The site on this target, a DUF5405 family protein from Serratia, poses a problem of mixed chemistry. Its helices present nonpolar side chains interspersed with acids, bases and amides, and a strand and loop run alongside them. A binder has to cover the nonpolar surface while leaving the polar groups with partners or access to water.

Target sequence: MSYFARTAQGVACYRVDGRYLVTVKEKTYTLHEIRQAEMENVVVIALYSDPLELVSDLINHSLRRKKVNDIAGLIEETQRLANLCRSFIDGGKRAD

Starting design, an 82-residue minibinder: MSIIEYYLRSRGRRFRARRFRIRRRRPASRRERWRILRNLRRFLYRQLDVVAAESGEEISDELLRGLRQAVDQLLAVLAELL

Backbone model:
């Protein structure tokens, strides 16, 4: 289940986990980091024109930072991120 | 404050220099996408090798081959979606 929301201005927002958000506006994918506070303390860390680049970075970053210590966990996290990427790509197509 | 208001306020020099980065201003070409997928596959295969070595169990070559095939299937889905 993806964590999808829209802002008051209609920008699609996808929560990756407790640390990262992705927003999609005009074919630009913005990666945000949630600091230790509520979503109100969010910092932009990267912008992407190609969602594949974003997903590649998320997979690399998630696996390097999370202590995934078994093969099943590695596959599950990769599947979760791929499905999330599918969600924000599909959302971007619908928003035109 | 909404995430959009935060994003709009952050567009100036409010970001820490080391944290703000622009990966690419234009969509990746087909060649660049292939390179990204290849590098991601190589990374994931390496992670499978690391986890298998650290598990304390001997992982058969057949099992490892099957897991690599699962990674390939996931990457193929990503490639088709993008």
């Amino acid at each position: 289940m993806s964590y999808f929301a829209r802002t008051a201005q209609g920008v699609a927002c996808y929560r990756v986990d407790g640390r990262y958000l992705v927003t999609v506006k005009e074919k630009t994918y913005t990666l945000h980091e949630i600091r230790q506070a509520e979503m109100e303390n969010v910092v932009v860390i990267a912008l992407y024109s190609d969602p594949l680049e974003l997903v590649s970075d998320l997979i690399n970053h998630s696996l390097r930072r999370k202590k995934v210590n078994d093969i099943a966990g590695l596959i599950e996290e990769t599947q979760r991120l791929a499905n999330l990427c599918r969600s924000f790509i599909d959302g971007g197509k619908r928003a035109d | 404050m909404s995430i959009i208001e935060y994003y709009l306020r952050s567009r100036g020099r409010r970001f820490r220099a080391r944290r703000f980065r622009i990966r690419r201003r234009r969509p990746a070409s087909r060649r660049e996408r292939w390179r990204i997928l290849r590098n991601l596959r190589r990374f994931l295969y390496r992670q499978l090798d690391v986890v298998a070595a650290e598990s304390g169990e001997e992982i058969s070559d057949e099992l490892l081959r099957g897991l690599r095939q699962a990674v390939d299937q996931l990457l193929a889905v990503l490639a088709e979606l993008l």

All structures and changes in binding described here are computed predictions, and none is a measurement. Each variant makes a single replacement in the incumbent, the best design up to that point, and is compared with it.

## Variant 1: I4Q

I4Q, in the binder's first helix, is predicted to leave binding about unchanged. The isoleucine rests against target T7, whereas the more polar glutamine finds no lasting partner, and the binder settles somewhat differently. The contact with T7 therefore appears dispensable. The starting design remains the incumbent.

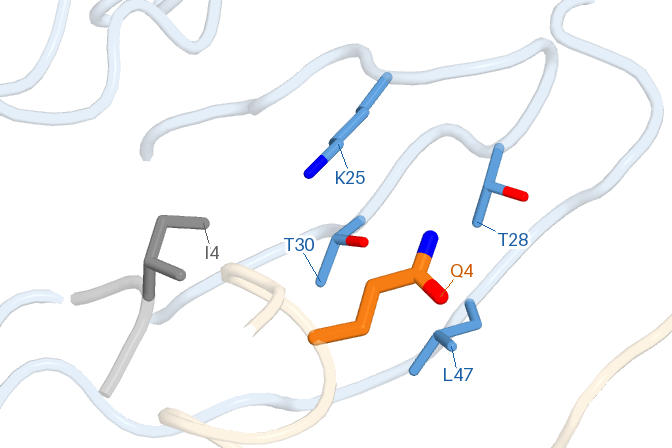
I4Q with the old binder superposed on the new pose, showing the old side chain in gray, the new one in orange and target K25, T28, T30 and L47 in blue. Dashes in these pictures mark polar contacts in a single prediction; the text goes by what most predictions agree on, which may be fewer bonds.

## Variant 2: Y6F

Y6F, also in the first helix, scores level with the incumbent and is not kept. The tyrosine only grazes target E40, and phenylalanine, lacking the hydroxyl, makes no persistent contact. As the binder repositions, its L8 reaches target T7 and its Y7 leaves target V44, with no evident net benefit.

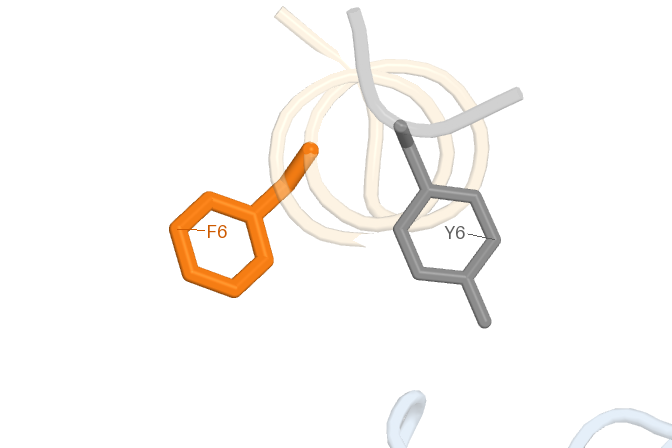
Y6F with the old binder superposed on the new pose, where no target residue is near enough to draw.

## Variant 3: R24H

R24H, in the long loop after the first helix, is predicted to bind more weakly and is dropped. The arginine lies against target E53 and forms a salt bridge with it. Histidine is shorter and mostly uncharged at neutral pH, so it probably cannot sustain that pairing. The variant cannot be placed reliably on the target.

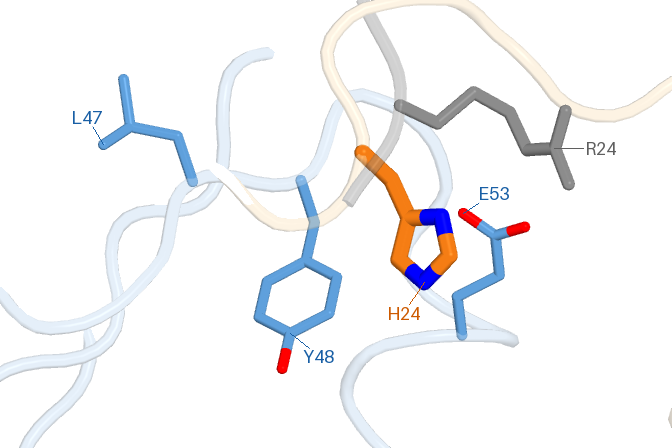
R24H near target L47, Y48 and E53.

## Variant 4: L40V

For L40V, in the second helix, the predicted effect is large and positive. Valine touches the same target residues as leucine, S56 and I59, so the contacts that change lie elsewhere. Binder Y7 gains target M39, binder V51 gains target V68, and binder L67 meets target L74 as binder L48 leaves it. One interpretation is that the shorter side chain lets the helices seat better against the target while keeping this spot nonpolar. The variant becomes the incumbent.

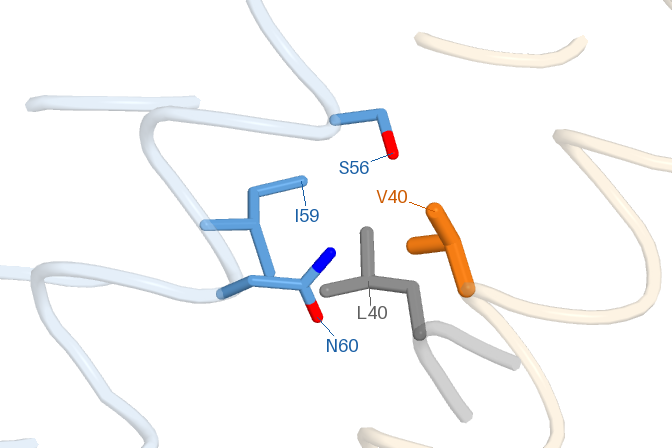
L40V beside target S56, I59 and N60.

## Variant 5: L81V

L81V, near the end of the third helix, is expected to reduce affinity sharply. In the incumbent, this leucine lies against target C85 and I89. Valine is still nonpolar but has less reach, and the complex is no longer modelled with confidence. The position may need leucine's length to meet the target helix, and leucine stays.

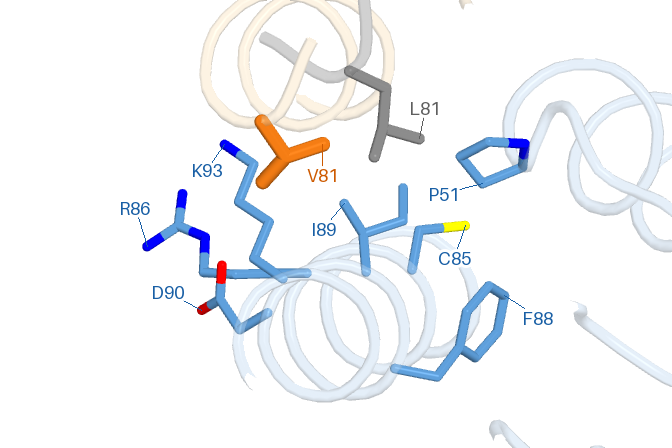
L81V with target P51, C85, R86 and I89 among its neighbors.

## Variant 6: L81A

L81A scores far below the incumbent and is discarded. Alanine leaves only a methyl group where leucine covers target C85 and I89, and no dependable binding arrangement emerges. Because alanine favors helices, lost nonpolar contact is a likelier explanation than a weakened helix.

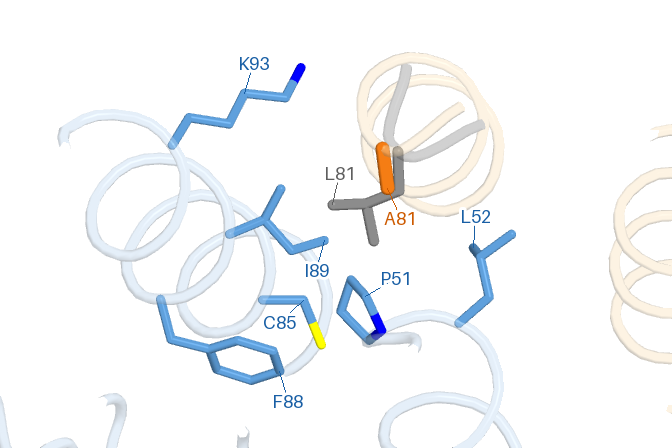
L81A near target P51, L52, C85 and I89.

## Variant 7: A28R

A28R, in the loop leading into the second helix, is predicted to destabilize the complex strongly and is not retained. Alanine sits against target D50, whereas arginine forms a salt bridge with target E53. Meanwhile, binder Y7 loses target M39 and binder L78 loses target I59. The new charge pair evidently fails to compensate, perhaps because the larger residue disturbs a close approach of the two chains.

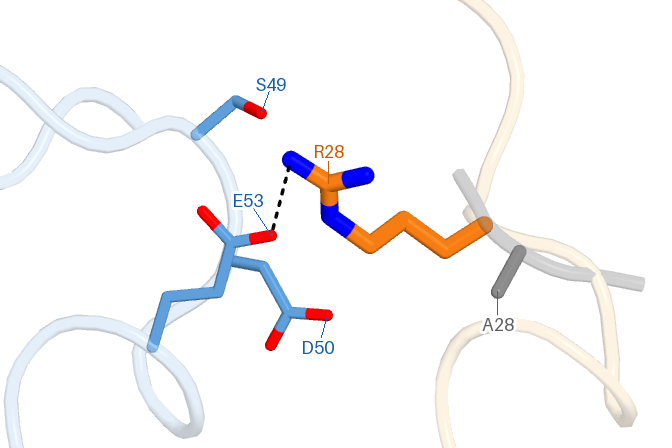
A28R near target S49, D50 and E53, with the old binder superposed on the new pose.

## Variant 8: F20D

With F20D, in the long loop, the binder is predicted to bind much more weakly. The phenylalanine ring lies against I45 on a target strand. Aspartate removes that nonpolar surface and introduces a charge that is costly to shield from water, and either change could explain why the variant has no well-defined position on the target. Phenylalanine is retained.

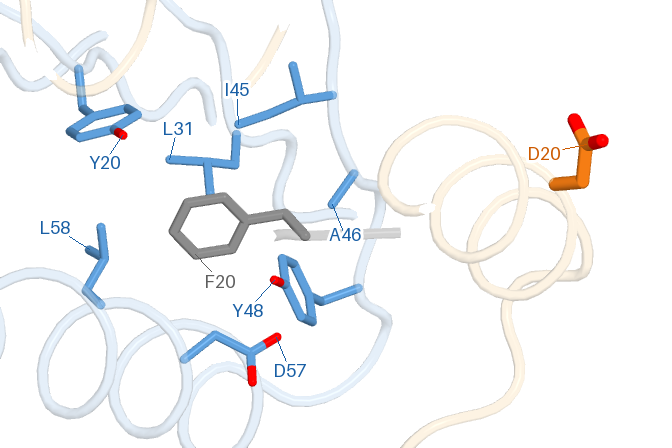
F20D superposed on the earlier design's pose, near target L31, I45, A46, Y48 and D57.

## Variant 9: R24Y

The predicted effect of R24Y is strongly negative, and the incumbent stands. The loop again gives up its salt bridge from this position to target E53, and the resulting complex is uncertain. Tyrosine and histidine can both form hydrogen bonds, but neither offers a dependable positive charge on a long, flexible arm, which may be what this position needs.

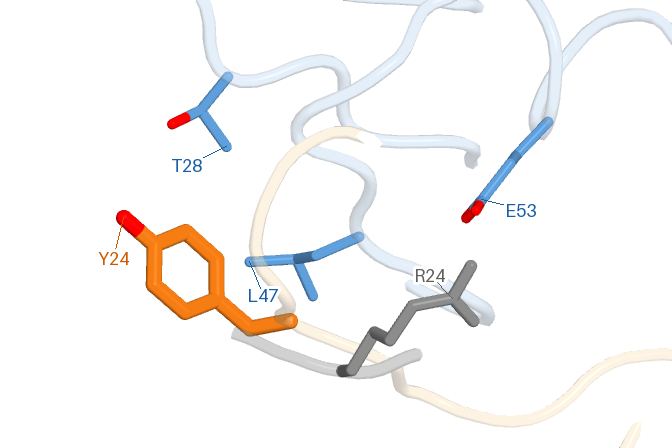
R24Y near target T28, L47 and E53.

## Variant 10: L74F

L74F, in the binder's third helix, is expected to reduce affinity greatly and is set aside. The leucine nestles among target I59, T78, L81 and A82. Phenylalanine is also hydrophobic, but with it the binder has no trustworthy placement. Its larger, rigid ring probably does not fit a space that leucine already fills.

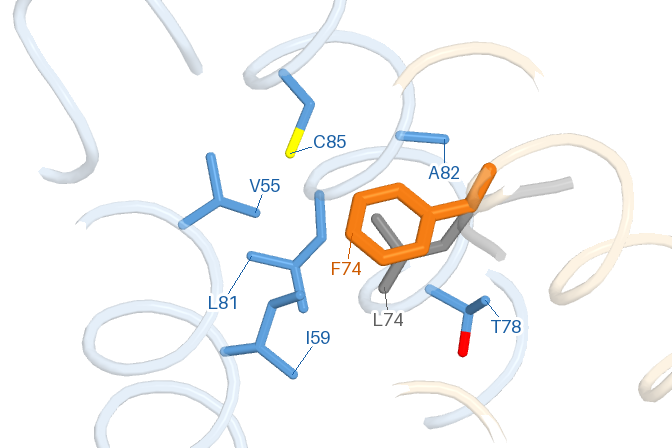
L74F among target V55, I59, T78, L81, A82 and C85.

## Variant 11: R19E

R19E, a charge reversal in the long loop, scores far below the incumbent. Arginine forms a salt bridge with target E33, whereas glutamate would be repelled by that acid and holds no steady partner. Binder Y7 also loses target M39 and V42, and binder V51 loses target V68, suggesting that the disturbance spreads beyond the loop. Arginine stays.

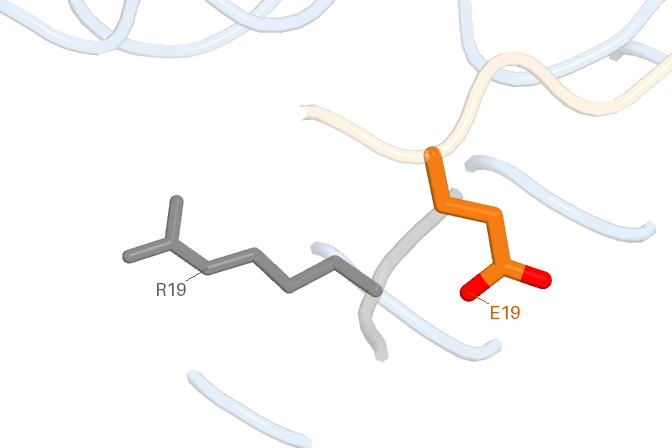
R19E with the old binder superposed on the new pose and no target residue within drawing range.

## Variant 12: L44A

For L44A, in the second helix, the predicted effect is neutral. Leucine contacts target I59, while alanine only brushes target L74. Elsewhere, binder L81 gains target V55 and binder Y7 loses target V42. Small adjustments may absorb the loss of bulk here, but without a gain the replacement is not carried forward.

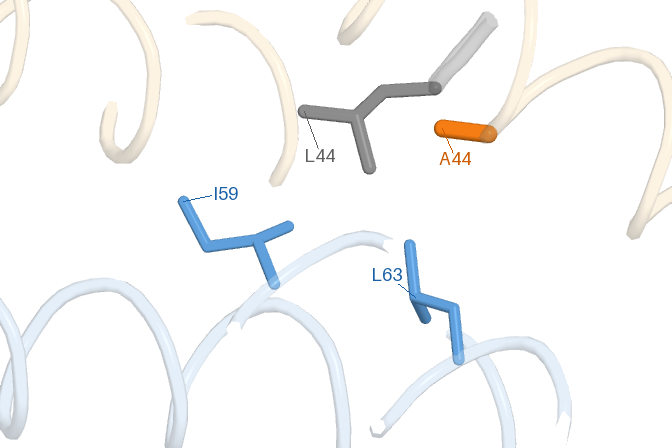
L44A near target I59 and L63.

## Variant 13: L81Q

L81Q is predicted to destabilize the complex severely and is rejected. Glutamine has ample length but brings a polar amide to the surface formed by target C85 and I89, and the binding mode becomes unclear. Together with the valine and alanine variants, this suggests that the position needs both reach and nonpolar character.

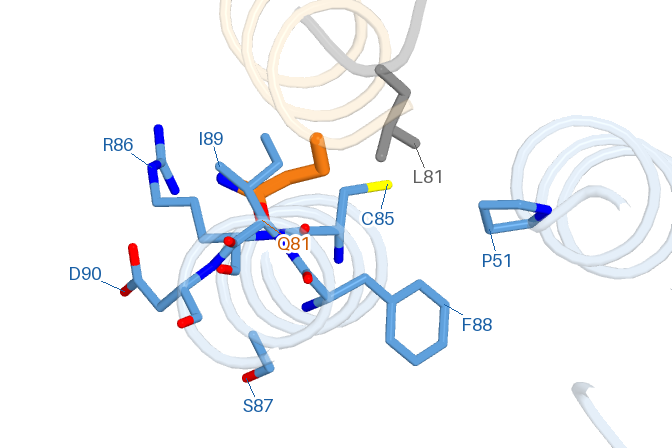
L81Q superposed on the earlier design's pose, near target P51, C85, R86 and I89.

## Variant 14: R16Q

R16Q, in the long loop, is predicted to bind more weakly and is not adopted. The arginine has no consistent contact with the target, and glutamine makes only a glancing one with target V43. These contacts do not explain the decline.

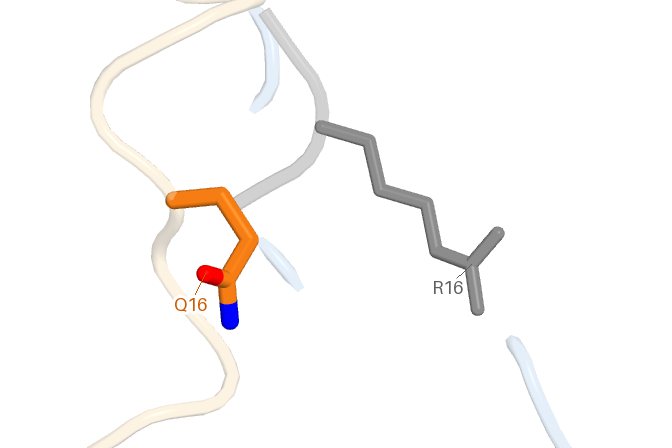
R16Q with the old binder superposed on the new pose, where no target residue is close enough to appear.

## Variant 15: I3L

I3L, in the first helix, probably scores below the incumbent, though the difference is uncertain. Isoleucine does not engage the target steadily, and leucine just reaches target L21 and M39. Binder Y7 loses target M39 and binder L78 loses target I59, so marginal contacts may be replacing better ones. Isoleucine is kept.

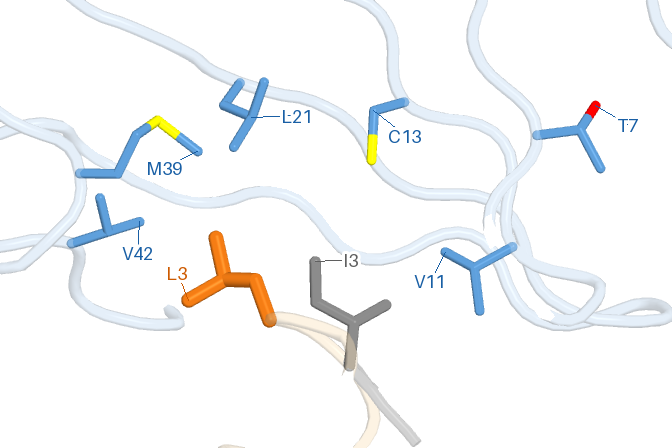
I3L near target T7, V11, C13, L21, M39 and V42.

## Variant 16: Q73R

Q73R, in the third helix, is expected to enhance affinity. Glutamine has no regular partner on the target, whereas the longer arginine lies along target A82 and hydrogen-bonds to target N83. The binder shifts, with its E80 gaining a salt bridge to target K93 and its Y7 losing target M39. Arginine plausibly suits this spot because its methylenes can cover a small nonpolar residue while its tip reaches an amide. This variant, which also carries L40V, becomes the incumbent.

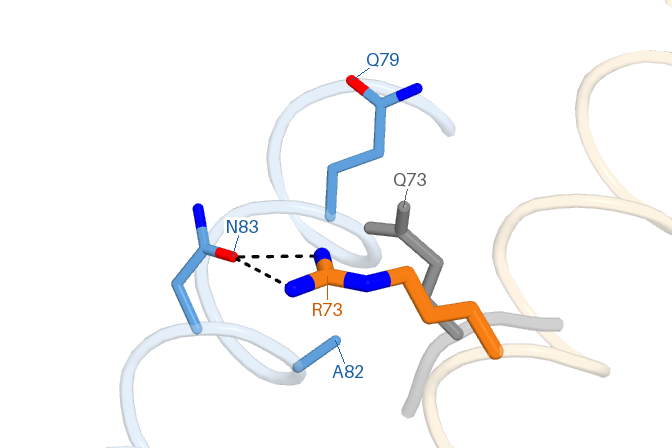
Q73R beside target Q79, A82 and N83.

## Variant 17: A28L

A28L has a negative predicted effect and is not kept. Alanine touches target D50 and makes a backbone hydrogen bond to it. Leucine touches target D50 and E53, but the hydrogen bond disappears and the binder moves. Binder V40, F43 and L44 gain target I59, while binder L37, Q47 and L48 lose target L52, L74 and I71, respectively. As with arginine, added bulk here seems to disturb the wider fit.

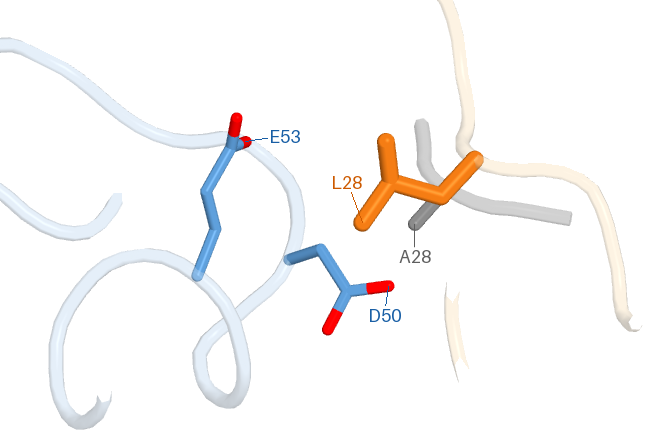
A28L beside target D50 and E53.

## Variant 18: Y6K

With Y6K, predicted binding is essentially unchanged, and the incumbent is retained. The binder's orientation alters, but neither tyrosine nor lysine maintains contact with the target. As with phenylalanine, the result suggests that this first-helix position contributes little to the interface.

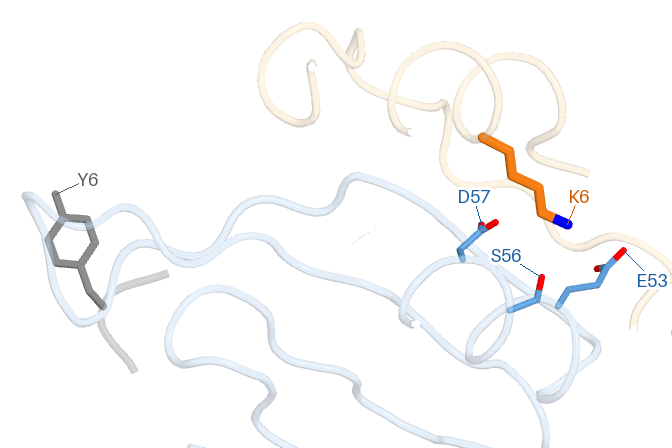
Y6K near target E53, S56 and D57, with the old binder superposed on the new pose.

## The final design and its site

The best design overall is variant 16, combining L40V and Q73R. It is predicted to bind much more tightly than the starting design, and its interface is modelled with confidence.

Final sequence: MSIIEYYLRSRGRRFRARRFRIRRRRPASRRERWRILRNVRRFLYRQLDVVAAESGEEISDELLRGLRQAVDRLLAVLAELL

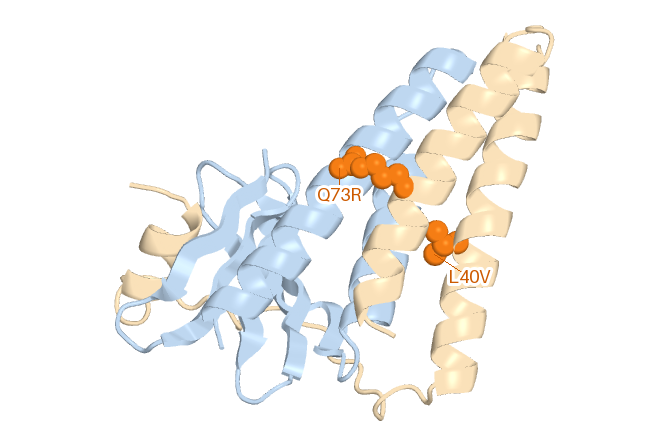
The whole final complex, with the target in pale blue, the binder in pale orange and the side chains that differ from the start as orange spheres.

On the target's helices, the predictions favor aliphatic side chains of well-matched size. Binder L74 sits among target I59, T78, A82 and C85, and binder L81 covers target P51, L52 and I89. Leucine scores above every alternative tried at these positions. Opposite target S56, binder position 40 favors the smaller valine, while position 44 tolerates alanine. Binder F43, L78 and a cluster around target I71 extend the nonpolar interface but remain untested.

In the binder's long loop, the predictions favor phenylalanine at 20, against the target strand, and alanine at 28, where the backbone bonds to target D50. Binder R23, R25 and R33 pair with target D57, E53 and D50. Arginine is also preferred at binder positions 16, 19 and 24, although none shows a steady contact in the final model. On the third helix, binder R73 adds a hydrogen bond to target N83, and binder E80 pairs with target R86 and K93. The replacements tried in the first helix bring no gain.

The predictions thus favor a snug nonpolar interface bordered by complementary polar groups. They argue against an aromatic ring at binder position 74, a shorter or polar residue at 81, bulk at 28, an acid at 19 or 20, and loss of the arginines at 16 and 24.